# Mutations in a minibinder against a neurotrophic factor homolog

The target is the mesencephalic astrocyte-derived neurotrophic factor homolog of Caenorhabditis elegans.

Target sequence: AAPQCEVCKKVLDDVMAKVPAGDKSKPDAIGKVIREHCETTRNKENKFCFYIGALPESATSIMNEVTKPLSWSMPTEKVCLEKLKGKDAQICELKYDKPLDWKTIDLKKMRVKELKNILGEWGEVCKGCTEKAELIKRIEELKPKYVKEEL

Starting binder: ERERERERQRERLLQIHLYLRRLADKIEEELDEAEGISLEEREEELRKRVFKEGAKEFRRLNPHLSEKDFERQFKEQFEHFMKWYSH

This is the structural model for those sequences.
Amino acid sequence: AAPQCEVCKKVLDDVMAKVPAGDKSKPDAIGKVIREHCETTRNKENKFCFYIGALPESATSIMNEVTKPLSWSMPTEKVCLEKLKGKDAQICELKYDKPLDWKTIDLKKMRVKELKNILGEWGEVCKGCTEKAELIKRIEELKPKYVKEEL
Amino acid sequence: ERERERERQRERLLQIHLYLRRLADKIEEELDEAEGISLEEREEELRKRVFKEGAKEFRRLNPHLSEKDFERQFKEQFEHFMKWYSH
């Protein structure tokens, strides 16, 4: 079966790996690690962080619904599926994008937002760009820097 | 009872966020099909339409807010949404 809540599980697994062993039963300590981890997230993981209330700009917070079951040693997948999915369906609807296949990709067929996401992932901008074609050209110029050839 | 009221408020805020997300995605699809629109014009049109249509939905879900509170609260949620959507 397709992995449900894959972004939620990945983020919480990464967080719990960072929580010191002596703090894993402490909801407040787990919450601190979550907020610190979330500061460095991008894309889908940042959107997950937004939905649980871990970012300053989050509209609502359900952090207690995350930290309490984790402090009880509940497995992260179970936290996502049994505690969080019912509180906000958007949490488990988050899915990672498929990795780009640079050998077969046609940038001209991609949406503008997807092209901007590529540049954003690289930390790059398209200064002075006015058209989609210029986004594509910029990505092609930067491709050798960020995309490794298969060995 | 107070807990139920907090949960209903949270649900309204999430409903507004979801509405804005679907609205922004729909507008972006329409803009992908438009001819002759620059990237700057695209961004301006997205913000304009999300703000205009989002304000209607925010009012619908918060019909009792004063005009002052409505303007302040929606602007805050709108700016947070646009930062989220662009990130």
């Amino acid at each position: 079966a397709a992995p449900q809540c894959e972004v939620c599980k990945k983020v919480l697994d990464d967080v719990m790996a960072k929580v010191p062993a002596g703090d894993k039963s402490k909801p407040d300590a787990i919450g601190k690690v979550i907020r610190e981890h979330c500061e460095t997230t991008r894309n889908k993981e940042n959107k997950f962080c937004f939905y649980i209330g871990a970012l300053p700009e989050s509209a609502t917070s359900i952090m207690n619904e995350v930290t309490k079951p984790l402090s009880w040693s509940m497995p992260t997948e179970k936290v996502c599926l049994e505690k969080l999915k019912g509180k906000d369906a958007q949490i488990c609807e988050l899915k990672y994008d498929k990795p780009l296949d640079w050998k077969t990709i046609d940038l001209k067929k991609m949406r503008v937002k997807e092209l901007k996401n590529i540049l954003g992932e690289w930390g790059e901008v398209c200064k002075g760009c006015t058209e989609k074609a210029e986004l594509i050209k910029r990505i092609e110029e930067l491709k050798p820097k960020y995309v490794k050839e298969e060995l | 009872e107070r807990e139920r009221e907090r949960e209903r408020q949270r649900e309204r805020l999430l409903q507004i966020h979801l509405y804005l997300r679907r609205l922004a995605d729909k507008i972006e699809e329409e803009l992908d099909e438009a001819e002759g629109i620059s990237l700057e014009e695209r961004e301006e049109e997205l913000r304009k339409r999300v703000f205009k249509e989002g304000a209607k939905e925010f009012r619908r879900l918060n019909p009792h807010l004063s005009e002052k509170d409505f303007e302040r609260q929606f602007k805050e949620q709108f700016e947070h949404f646009m930062k989220w959507y662009s990130h």

All structures and changes in binding described here are computed predictions, and none has been measured.

## H17L and R21H

H17L and R21H, both in the binder's first helix, are together predicted to be neutral. Neither this variant nor the starting binder can be placed reliably on the target, leaving no contacts to compare. The start remains the baseline.

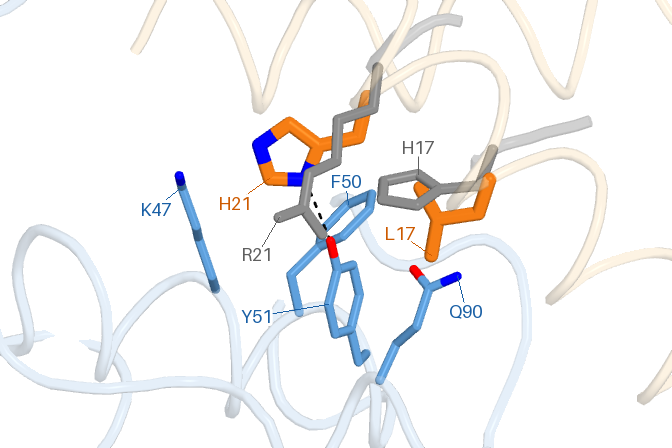
R21H and H17L, with old side chains in gray, new ones in orange, and target Lys47, Phe50, Tyr51 and Gln90 in blue. These views use one predicted model apiece and draw its polar contacts as dashes; the description keeps to bonds found in a majority of the models.

## H17M and D32Q

With H17M and D32Q, predicted affinity falls. The first helix gains a hydrophobic side chain and loses a negative charge, but without a credible binding mode, contacts cannot explain the decline.

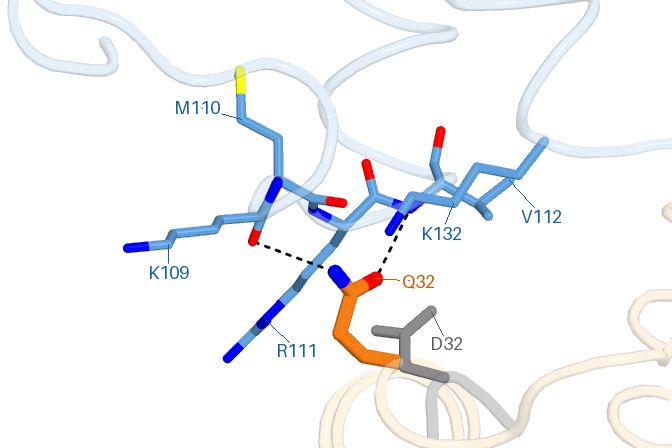
D32Q beside target Arg111, Val112 and Lys132.

## H17D

H17D alone is predicted to be strongly beneficial and becomes the baseline. The binder now takes a well-defined position, with its Asp17 hydrogen-bonded to target Thr60. A carboxylate is a good hydrogen-bond acceptor, and may suit this spot better than histidine, leucine or methionine.

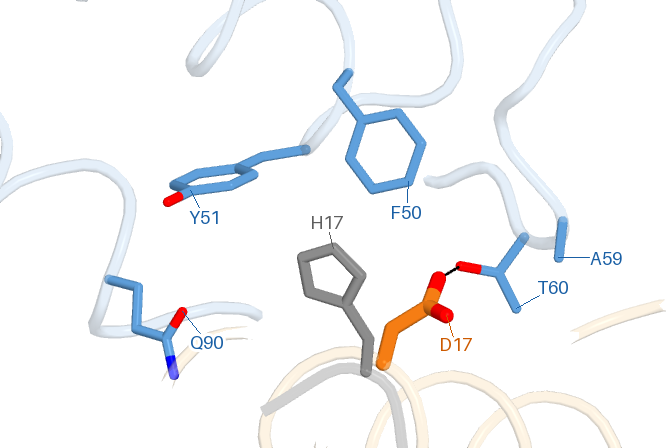
H17D among target Phe50, Tyr51, Ala59 and Thr60.

## D25Q

D25Q is predicted to destabilize the complex. Binder Asp25 has no consistent partner, and the glutamine only grazes target Lys113. Elsewhere, binder Glu40 gains contact with target Thr130, while binder Asp32 loses its salt bridge to target Arg111. Removing negative charge near this basic patch may account for the cost.

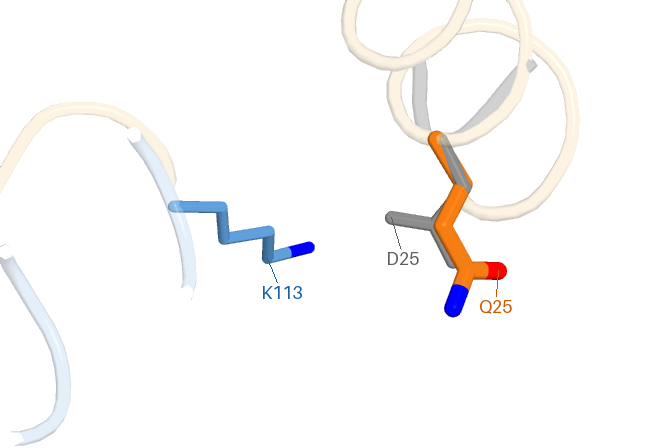
D25Q beside target Lys113.

## L18I and E29D

Predicted affinity rises slightly with L18I and E29D, and both enter the baseline. Binder Ile18 keeps leucine's backbone hydrogen bond to target Gln90, but rests against target Asp88 instead of Gln90. Binder Asp29 forms a salt bridge with target Arg111, which the longer glutamate only brushes. Either mutation could supply the gain.

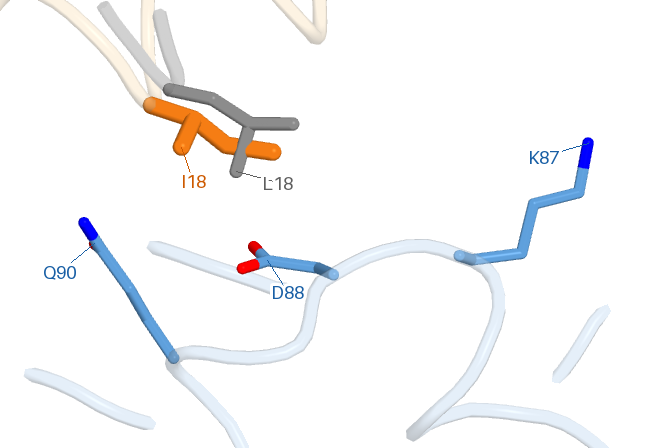
L18I with target Lys87, Asp88 and Gln90.

## R21K and L39N

The pair R21K and L39N is predicted to be strongly deleterious, leaving no reliable binding mode. In the baseline, binder Arg21 lies against target Tyr51, pairs with Asp88 and hydrogen-bonds to Gln90. Binder Leu39, in the second helix, nestles among target Val112, Leu135 and the Cys129–Glu131 loop. Lysine lacks arginine's broad guanidinium group, and asparagine lacks leucine's hydrophobic surface, so either could be responsible.

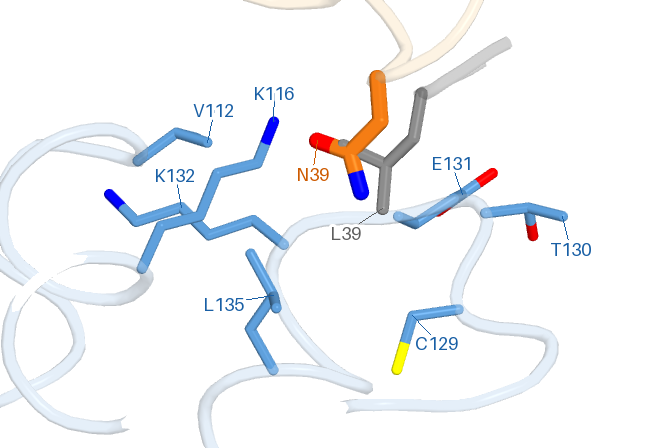
L39N among target Val112, Cys129, Thr130 and Leu135.

## E7I and E11W

Predicted affinity falls sharply with E7I and E11W. Both glutamates, early in the binder's first helix, form salt bridges with target Lys87 that their uncharged replacements cannot make. The binder shifts, bringing its Trp11 against target Gln90 and losing the hydrogen bonds at its positions 17 and 18. The acidic pair may help hold the helix in register.

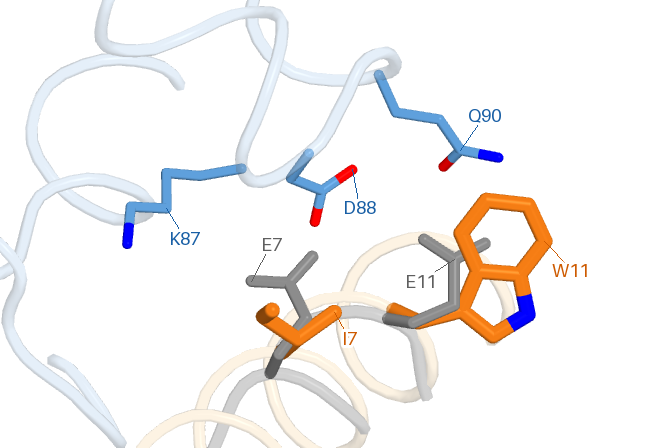
E11W and E7I near target Lys87, Asp88 and Gln90, with the old binder superimposed on the new pose.

## E11R and L39Q

E11R with L39Q is predicted to destabilize the complex slightly. Binder Arg11 puts a like charge beside target Lys87 in place of a salt bridge. Binder Gln39 loses most of leucine's packing, but keeps the backbone hydrogen bond with target Thr130 and adds a hydrogen bond to Lys116. These bonds, and a new salt bridge from binder Asp25 to target Lys113, may cushion the loss.

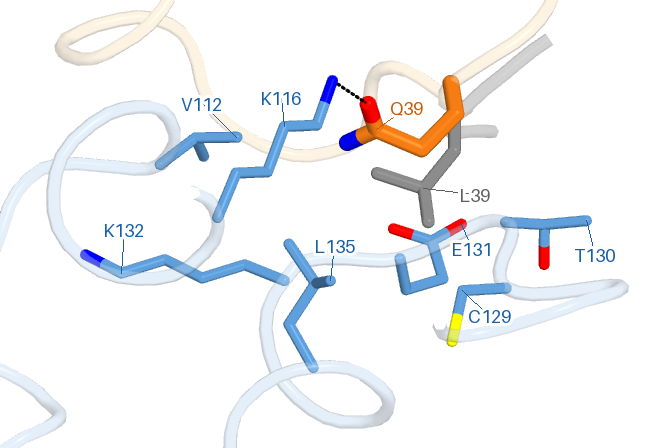
L39Q among target Val112, Lys116, Thr130 and Leu135.

## L14S and D25E

Combining L14S and D25E is predicted to be strongly deleterious, and the binder's placement becomes uncertain. Binder Leu14 only skims target Thr60, Ile62, Lys87 and Asp88, as binder Asp25 does target Lys113. Such light contacts do not explain so large an effect.

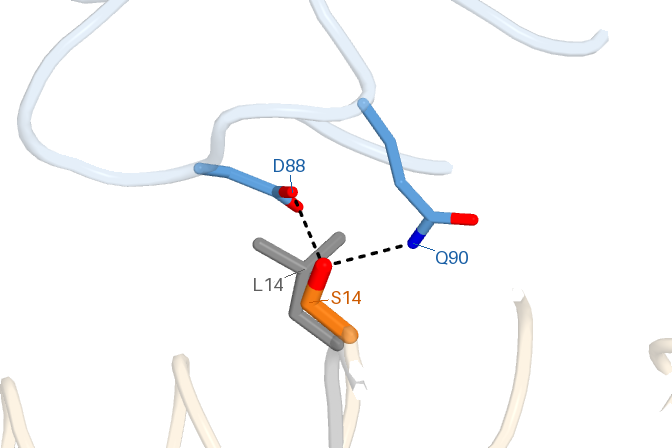
L14S near target Asp88 and Gln90, with the old binder overlaid on the new pose.

## I18N and L39Y

With I18N and L39Y, predicted affinity falls steeply, and no dependable arrangement emerges. Asparagine may not reproduce binder Ile18's packing against target Asp88, while tyrosine may be too bulky for the site around target Val112 and Leu135. This variant cannot separate those possibilities.

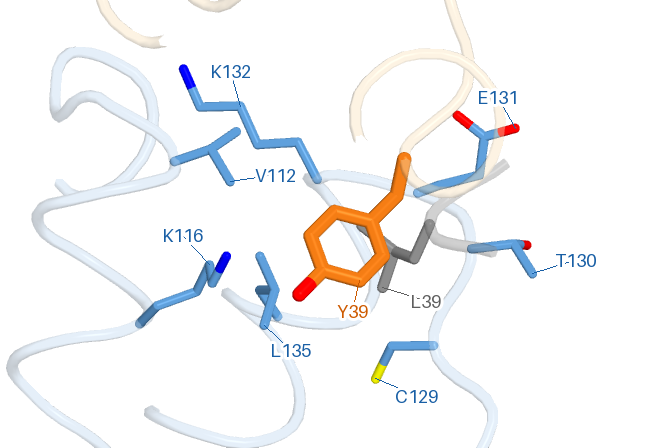
L39Y among target Val112, Thr130 and Leu135.

## I18K

I18K by itself is predicted to destabilize the complex greatly. Binder Ile18's contacts with target Asp88 and Gln90 give way to an undefined binding mode. Although lysine could in principle pair with the nearby aspartate, the position appears to prefer hydrophobic leucine or isoleucine.

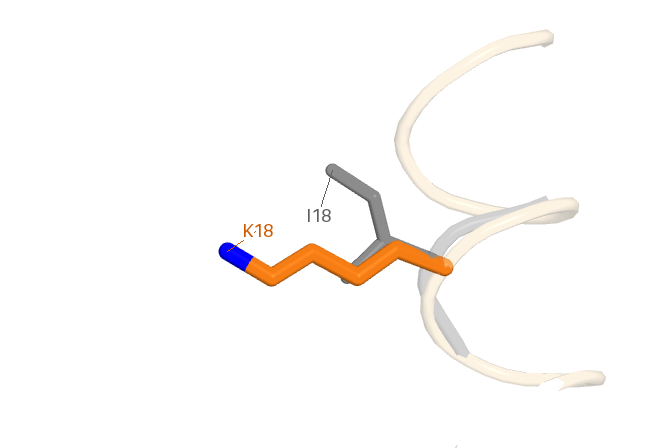
I18K, with the old binder superimposed on the new pose and no target residue near enough to draw.

## L39T

L39T is predicted to be deleterious. Binder Thr39 keeps the backbone bond with target Thr130, touches Lys116 and Leu135, and hydrogen-bonds to the backbone of Cys129. However, packing against target Val112 and the loop disappears, as do hydrogen bonds from binder Ile18 and His80. A new polar bond apparently cannot replace leucine's broader fit.

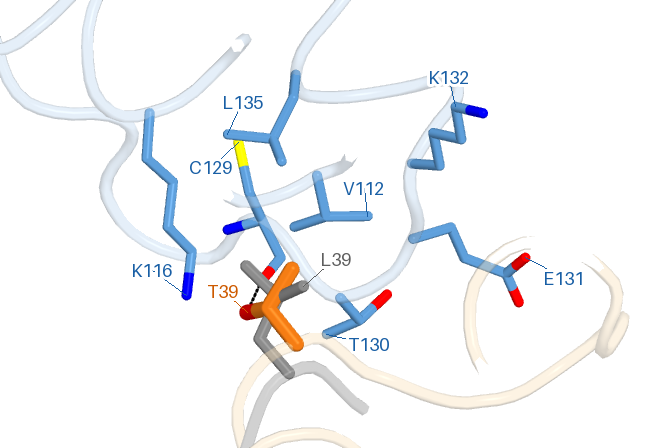
L39T among target Lys116, Cys129, Thr130 and Leu135.

## W84I

Predicted affinity falls sharply with W84I, in the binder's third helix. Tryptophan hydrogen-bonds to target Asn46 and lies against Lys47, Phe50 and Glu57, whereas the variant cannot be positioned with confidence. Isoleucine has neither the broad ring nor its NH donor, which probably explains the loss.

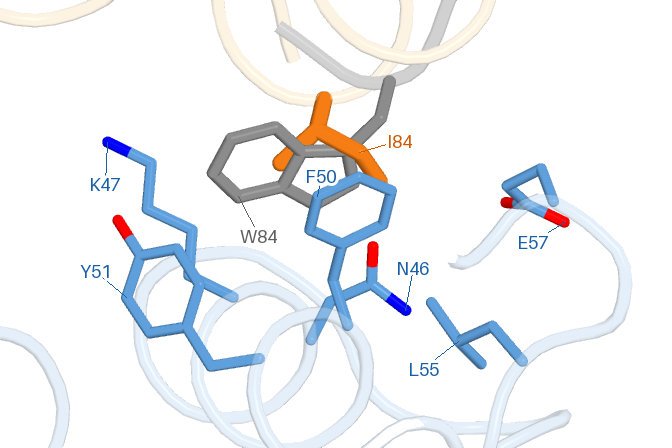
W84I among target Asn46, Lys47, Phe50 and Glu57.

## L14W and R22Q

Together, L14W and R22Q are predicted to destabilize the complex. Binder Trp14 packs more fully than leucine, against target Tyr51, Thr60 and Ile62. However, binder Gln22 loses arginine's salt bridge to target Glu93, and binder residues 18, 21 and 22 all lose interactions with target Gln90. Those losses may outweigh the added packing.

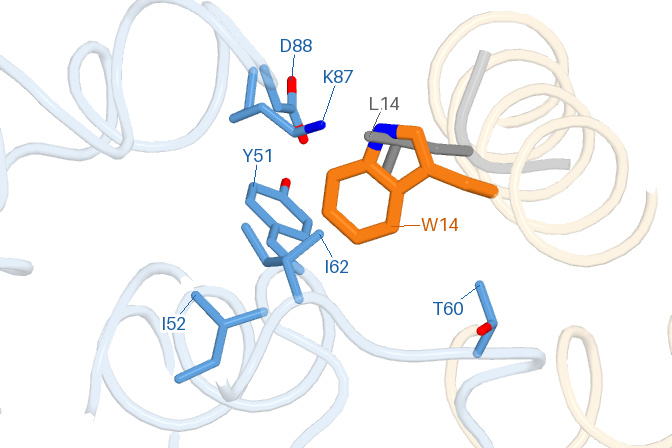
L14W beside target Tyr51, Thr60 and Ile62.

## D17E and K83R

D17E with K83R is predicted to be neutral, so the baseline stands. Binder Glu17 keeps the hydrogen bond to target Thr60 and also reaches Phe50, suggesting that either acid fits. Binder Arg83 loses lysine's contact with target Glu57. A salt bridge forms at binder Asp25 as another breaks at Asp29, so gains and losses may cancel.

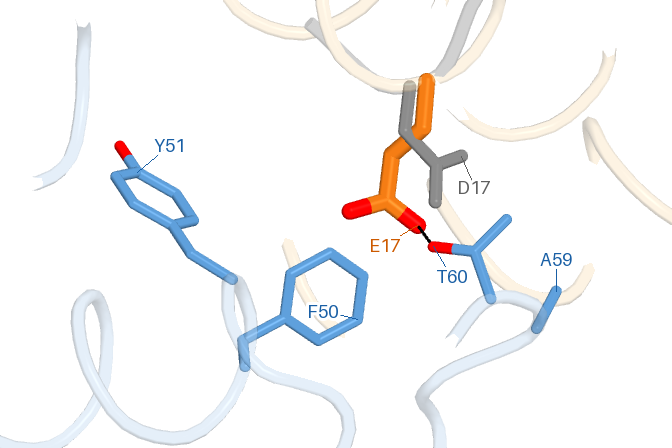
D17E beside target Phe50, Tyr51 and Thr60.

## L14Y and D25V

Predicted affinity is about unchanged with L14Y and D25V, and neither is kept. Binder Tyr14 turns leucine's light contacts into firmer packing, with hydrogen bonds to target Asp88 and the Tyr51 backbone. Binder Val25, like aspartate, only grazes target Lys113. Lost interactions with target Arg111 and Glu57 may offset the additions.

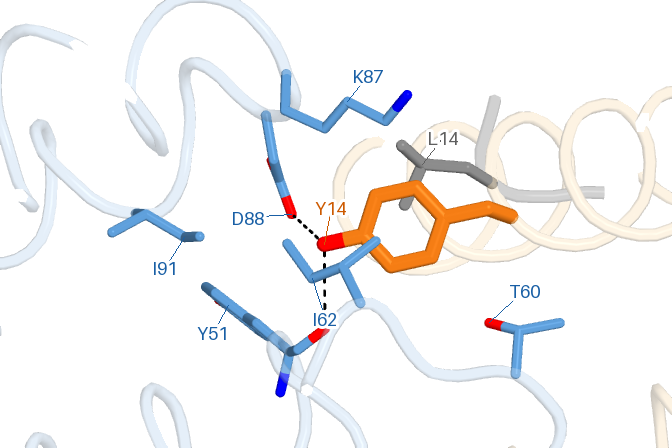
L14Y among target Tyr51, Thr60, Ile62 and Asp88.

## D29E and H80K

D29E and H80K are predicted to be slightly beneficial, and both are carried forward. Binder Glu29 gives up the salt bridge to target Arg111. Binder Lys80 lies against target Glu57, replacing histidine's hydrogen bond to that residue's backbone and its contact with Ala59. Binder Leu13 and Leu14 settle against target Thr60 as binder Asp17 loses its hydrogen bond there. Positive charge near Glu57 may help, but neither mutation is tested alone.

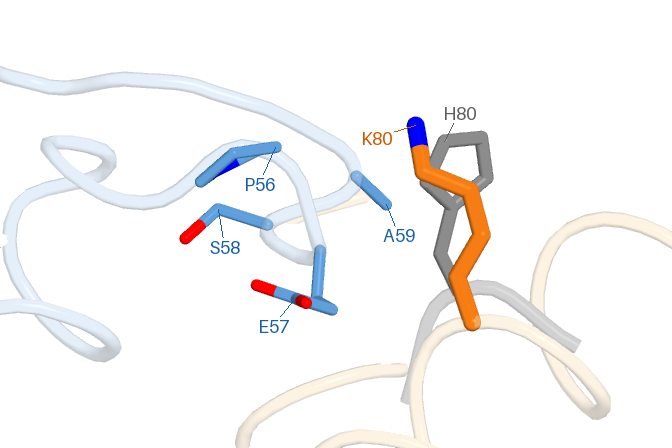
H80K beside target Pro56, Glu57, Ser58 and Ala59.

## What this target wants from a binder

The best design overall carries H17D, L18I and H80K, with position 29 back at glutamate. Its predicted affinity is far above that of the start.

Final sequence: ERERERERQRERLLQIDIYLRRLADKIEEELDEAEGISLEEREEELRKRVFKEGAKEFRRLNPHLSEKDFERQFKEQFEKFMKWYSH

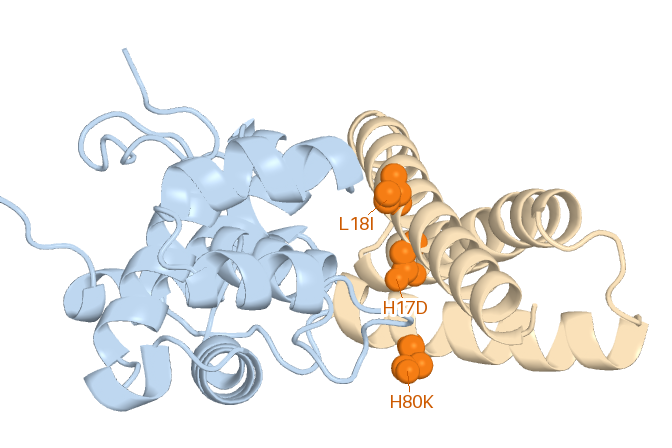
The final complex, with the target pale blue, the binder pale orange and side chains that differ from the start as orange spheres.

In the binder's first helix, the predictions favor an acid at position 17, the source of the largest gain. Its hydrogen bond to target Thr60 is absent from the final model, so that bond is unlikely to be the whole explanation. They also favor isoleucine or leucine at 18. Evidence from paired mutations supports, less directly, arginines at 21 and 22 facing target Asp88 and Glu93, and glutamates at 7 and 11 near target Lys87.

In the other helices, the predictions favor two anchors: binder Leu39 against target Val112, Leu135 and the Thr130 loop, and binder Trp84 against target Asn46 and Phe50. Lysine at 80, beside target Glu57, is a more tentative preference.

The clearest binder substitutions to avoid are lysine at 18, isoleucine at 84, threonine at 39 and glutamine at 25. Larger aromatics at 14 add contacts, but bring no predicted gain in the combinations tried.